Student: The target is Stress-response A/B barrel domain-containing protein: MTIRNVVMWKLATEDPAERAEQAARIKAGLESLPAAVPEILSFEVGIDALFPGDNHDVVLIGDFADAEALQRYIDAPAHKEVAGYIRTVVGGRSAVDFEL

The starting nanobody, numbered sequentially along its chain, is: QVQLVETGGGLVQPGGSLRLSCTASGFIFPIYDMHWVRQAPGKGLEWLSSIRFDTGATSYADSVKGRFTISRDNAKNTLYLQMNSLQPDDTAVYFCARSDLTPKSGELAYWGQGTQVTVSS

This is the structural model for those sequences.
Amino acid sequence: MTIRNVVMWKLATEDPAERAEQAARIKAGLESLPAAVPEILSFEVGIDALFPGDNHDVVLIGDFADAEALQRYIDAPAHKEVAGYIRTVVGGRSAVDFEL
Amino acid sequence: QVQLVETGGGLVQPGGSLRLSCTASGFIFPIYDMHWVRQAPGKGLEWLSSIRFDTGATSYADSVKGRFTISRDNAKNTLYLQMNSLQPDDTAVYFCARSDLTPKSGELAYWGQGTQVTVSS
């Protein structure tokens, strides 16, 4: 059963220029993952357009063949590098993994 | 492990051109701003150019503006420097460099081994 992973991040910074820079860098990092992680069936990344600073700043929607594929993605070196950067700038994270 | 490997250096006559390449591995190239730096014999390091990860916006030192062009190909994990109208003062070892993304530092933390460019008659 396909698993849909939805993750949203709120950046810790209150400076609008830093927030925009960091959101762009998170998006670029996440969008580089499908080339490095074959478990990713589809990936969509969005940056909040309307209420930066109030809403969460970045969203990821990814599809995986099953829970084991999701776990291999989580453990992949490329994912760990992107997640490592995100942890240095994030103030909050919310996630849901559900069956399609 | 981060690796940056420069190629394309060599001997060229004044007024000539060279294109340097820097192949990156061991990190997610598309999320980093990239830089070219050189060191002439007996001199300190001179920053030459940078290119943004997201917009591709470029910056140049006055000494090379109009003669050098930085570019990148994220699909190939490769940074380029096109150098035109080379003069003897451009003789140096050329390095590509990557910045550190931590909030504490914007310093160029990782460097290649460099490639020698010699401009001589």

Tutor: Every structure and binding effect here is computed rather than measured.

Student: How does the nanobody mutant with F27Y and I31H look for binding?

Tutor: Poor; predicted binding deteriorates. In the starting CDR1, F27 grazes target E81, while I31 rests on target A28 and makes a backbone hydrogen bond to target R25. The mutant cannot be placed reliably, and neither swap can be blamed alone.

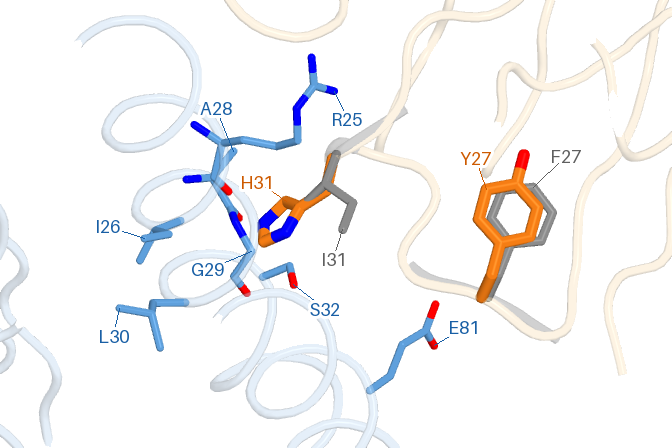
F27Y and I31H overlaid on the earlier pose, with old side chains gray, new ones orange and target residues, including R25, A28 and E81, blue. These views use one predicted model apiece and draw its polar contacts as dashes; the text counts only contacts that most of the models share.

Student: Does F53W bind more or less avidly than the starting design?

Tutor: Far more avidly, by prediction, so it becomes the best design so far. In CDR2, F53 lies against the target's helical A24, R25 and A28. Tryptophan still covers A24 and R25 and adds a hydrogen bond to target E21, so its ring NH, which phenylalanine lacks, probably helps. Binder Y32 also gains a hydrogen bond to target E81, and binder R52 no longer sits near the like charge of R25.

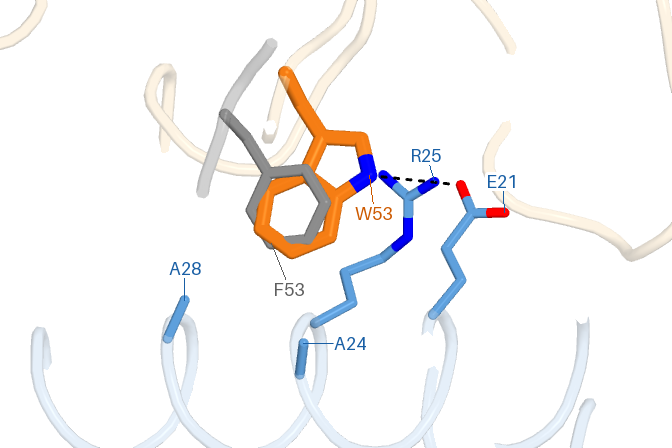
F53W beside target E21, A24, R25 and A28.

Student: How does I28N with R52L compare with that design?

Tutor: Its predicted affinity falls far short. Binder I28 has packing and a backbone hydrogen bond with target E81, and R52 forms a salt bridge with target E21. Leucine cannot supply that charge, but the mutant has no dependable pose, and the two effects cannot be separated.

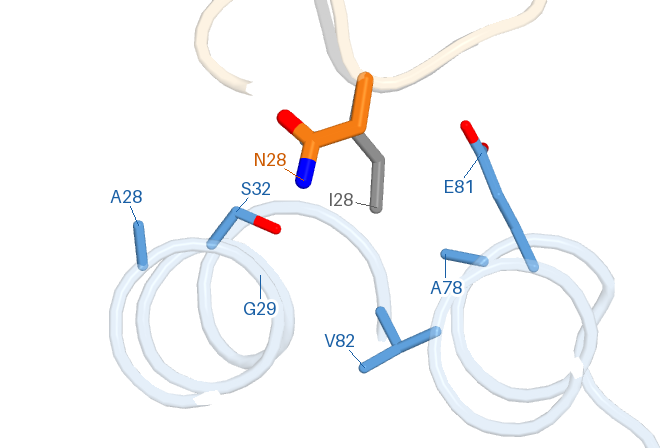
I28N overlaid on the earlier pose, near target A78, E81 and V82.

Student: How does L101E look?

Tutor: Very poor; modelled binding drops sharply, leaving no trustworthy pose. L101 in CDR3 nestles against target R25 and Y85. Although glutamate could in principle pair with arginine, this spot seems to prefer nonpolar contact with the arginine's stalk and the tyrosine ring.

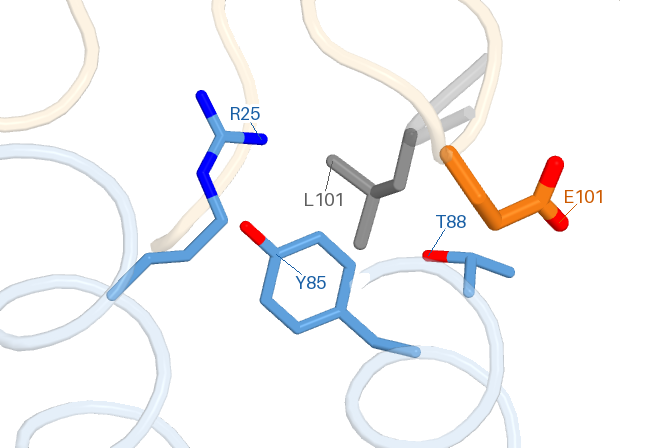
L101E beside target R25, Y85 and T88.

Student: Does L101Y bind more or less avidly?

Tutor: Far less avidly, the predictions say. Tyrosine keeps contact with target Y85 and hydrogen bonds to its backbone, but gives up target R25. Binder I31 also loses its packing on R25, and W53 its hydrogen bond to target E21, suggesting that the larger ring unsettles the other loops.

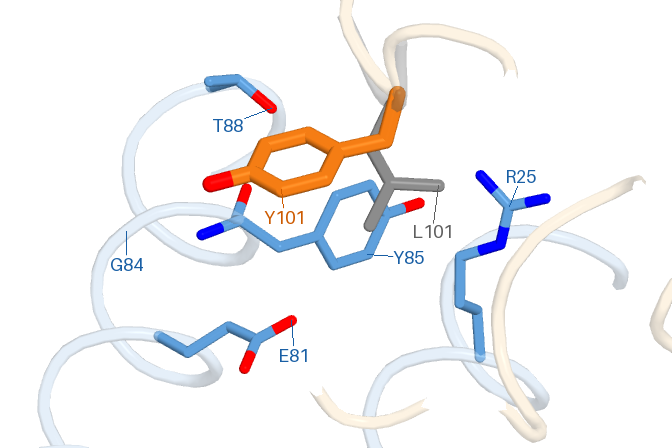
L101Y among target R25, E81, G84, Y85 and T88.

Student: How does D54L compare in affinity?

Tutor: It is predicted to outperform the best design so far, and is kept alongside F53W. D54 in CDR2 puts a negative charge near target E21. Leucine removes that charge and leans on target A24, plausibly trading repulsion for nonpolar contact.

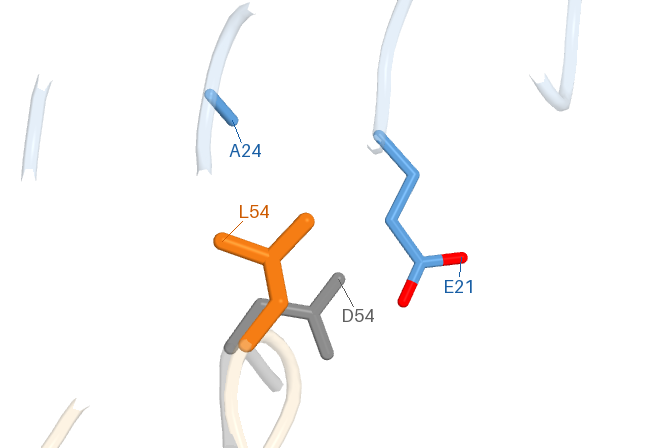
D54L beside target E21 and A24.

Student: What is the outlook for D33Y?

Tutor: Poor; computed binding deteriorates greatly. D33 in CDR1 only brushes target R25, and tyrosine does little more with target E21 and R25. Meanwhile binder I31 and L101 stop packing against R25, and L54 shifts from target A24 to A28. The added bulk may disturb its neighbours.

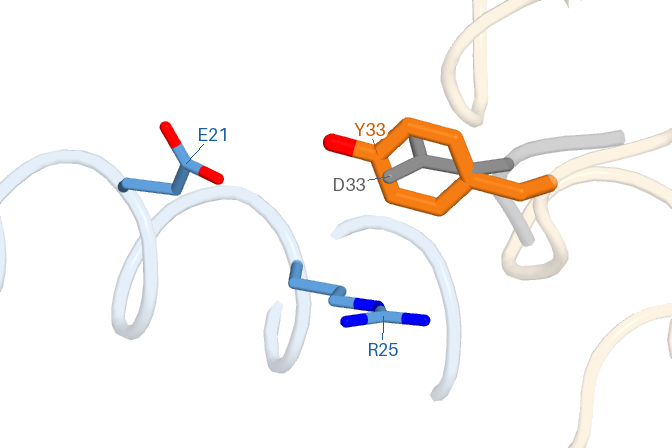
D33Y beside target E21 and R25.

Student: Is W53E a tighter or weaker binder?

Tutor: Much weaker, as modelled, with no reliable placement. W53 spreads across target E21, A24 and R25. Glutamate lacks its broad face and hydrogen bond donor, and would probably repel E21.

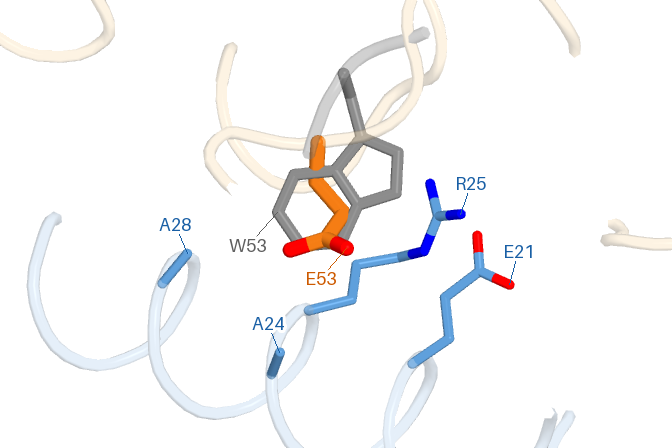
W53E beside target E21, A24, R25 and A28.

Student: How does I28D with I31L measure up?

Tutor: It falls far short in predicted affinity. Binder I28 contacts target E81, while I31 fits against target R25, A28 and G29. Aspartate might repel E81, and leucine's different branching might fit the helix badly, but with both swaps together and no credible pose, these remain guesses.

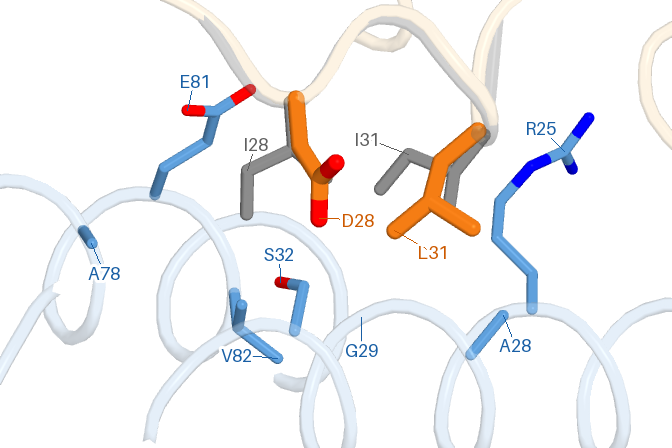
I28D and I31L overlaid on the earlier pose, near target R25, A28, G29 and E81.

Student: How does G26R look for binding?

Tutor: Unremarkable, with predicted binding about the same, so glycine stays. G26 in CDR1 skims target E81, yet arginine finds no lasting contact. A nearby opposite charge does not guarantee a salt bridge.

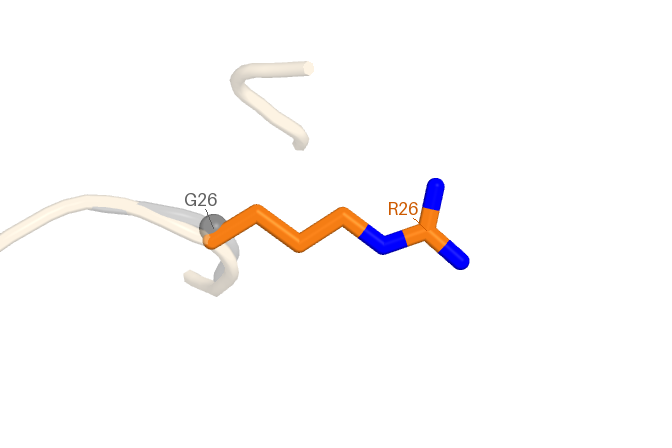
G26R, with no target residue close enough to draw.

Student: Does W53Y bind more or less avidly?

Tutor: Far less avidly in the predictions. Tyrosine retains packing on target R25 but loses it on target E21 and A24, along with the hydrogen bond to E21. An aromatic ring alone seems insufficient; tryptophan's breadth and the placement of its donor probably both matter.

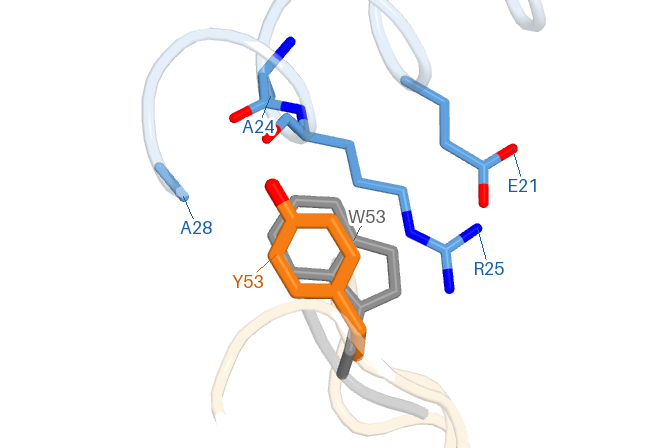
W53Y beside target E21, A24, R25 and A28.

Student: How does P30L with T102G compare with the best design so far?

Tutor: It comes out ahead in computed affinity, and both swaps carry forward. P30 in CDR1 has no stable contact, whereas leucine reaches target A28, though binder I31 loses its contact with target G29. Position 102 in CDR3 merely grazes target T88 before and after. The new nonpolar contact is an appealing explanation, but glycine's flexibility could also contribute.

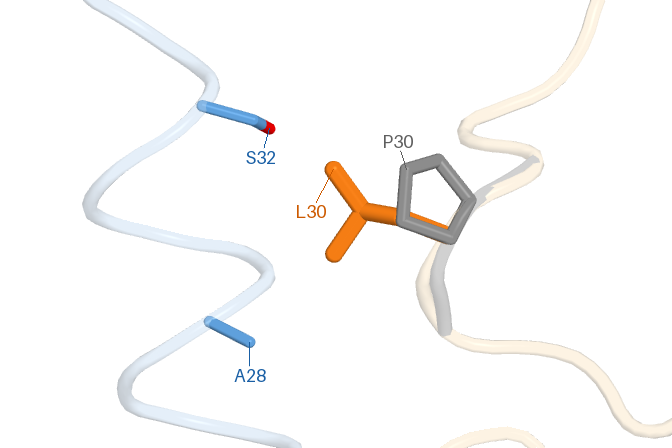
P30L beside target A28 and S32.

Student: How does L101Y look on this updated design?

Tutor: Poor; expected binding deteriorates. Tyrosine again touches target Y85 while losing leucine's packing on target R25, which supports the idea that this position needs to reach both.

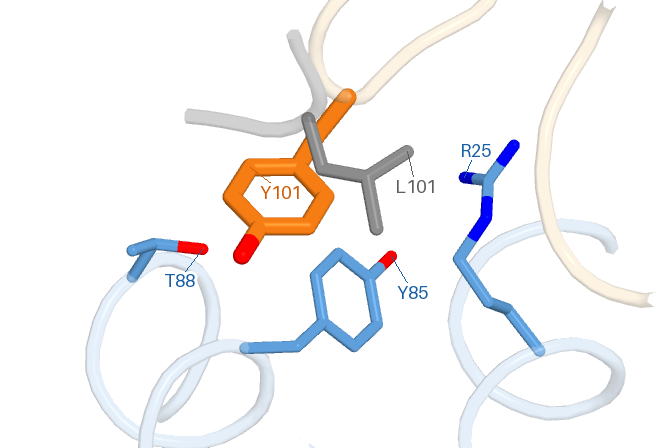
L101Y beside target R25, Y85 and T88.

Student: Does Y32R with L101N bind more or less tightly?

Tutor: Much less tightly, by prediction. At binder position 32, a salt bridge replaces the hydrogen bond to target E81. However, the small, polar N101 holds neither target R25 nor Y85, and binder W53 stops packing on target E21. Losing leucine is a likely cost, given the other swaps there, but Y32R is not assessed alone.

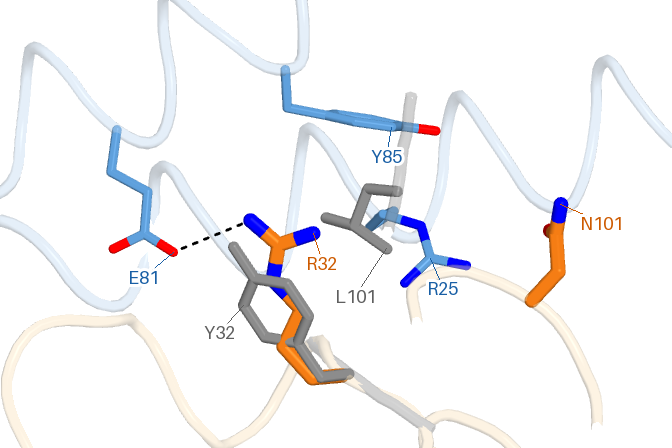
Y32R and L101N with target R25, E81 and Y85.

Student: Where does I28Y stand in affinity?

Tutor: Far below the best design so far, as modelled. I28 has packing and a backbone hydrogen bond with target E81, whereas the mutant finds no convincing pose. Tyrosine may be too bulky against these helices.

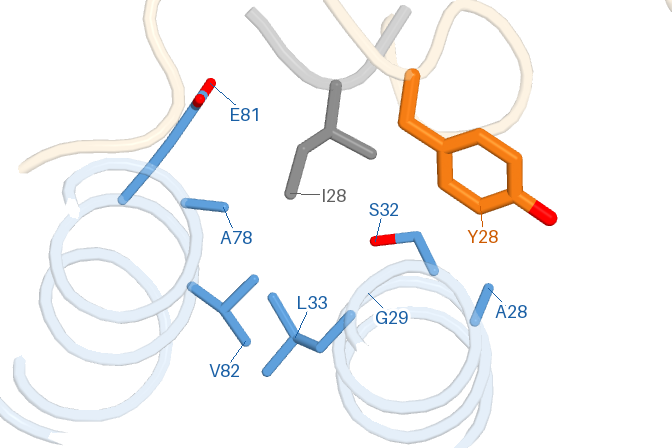
I28Y overlaid on the earlier pose, near target G29, S32, A78, E81 and V82.

Student: How does E107P look for binding?

Tutor: Promising: predicted binding improves, and the swap is kept. Neither glutamate nor proline at this CDR3 position makes sustained contact with the target, although binder I31 regains its packing on target G29. Proline might stiffen the loop, but the contacts do not establish why it helps.

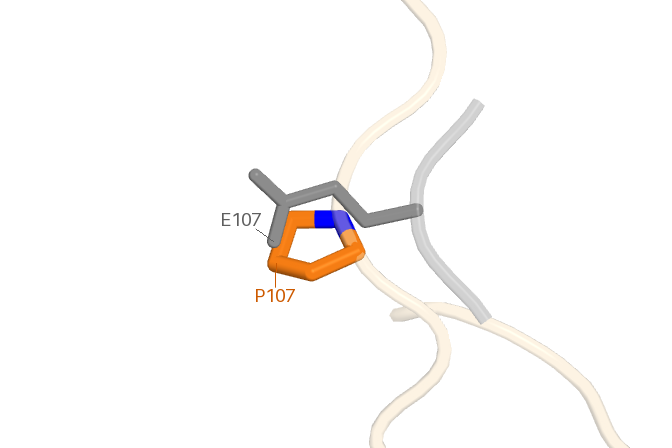
E107P, with no target residue near enough to show.

Student: Which design is best overall?

Tutor: The one carrying P30L, F53W, D54L, T102G and E107P, which has a confidently modelled interface and is predicted to bind far better than the start: QVQLVETGGGLVQPGGSLRLSCTASGFIFLIYDMHWVRQAPGKGLEWLSSIRWLTGATSYADSVKGRFTISRDNAKNTLYLQMNSLQPDDTAVYFCARSDLGPKSGPLAYWGQGTQVTVSS

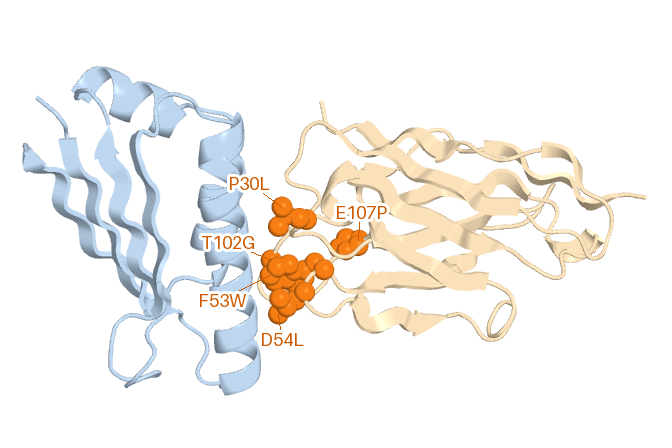
The whole final complex, with the target pale blue, the binder pale orange and side chains that differ from the start as orange spheres.

Student: What does this target want from a binder?

Tutor: The predictions favor nonpolar cover over the target's helical A24, R25, A28 and G29, supplied by binder L30, I31, W53 and L54. They prefer tryptophan at 53, which also hydrogen bonds to target E21, and leucine at 101, spanning target R25 and Y85.

Around that core, the favored design holds target E81 with binder I28 and Y32, rests P103 on target T88, and pairs the positive R52 and K104 with target E21 and E18, respectively.

The predictions argue against acidic side chains at binder positions 53, 54 and 101, and against tyrosine at 28, 33, 53 or 101. Above all, they favor preserving the packing around target R25, since mutants that lose it fare worse even when they gain a hydrogen bond or salt bridge.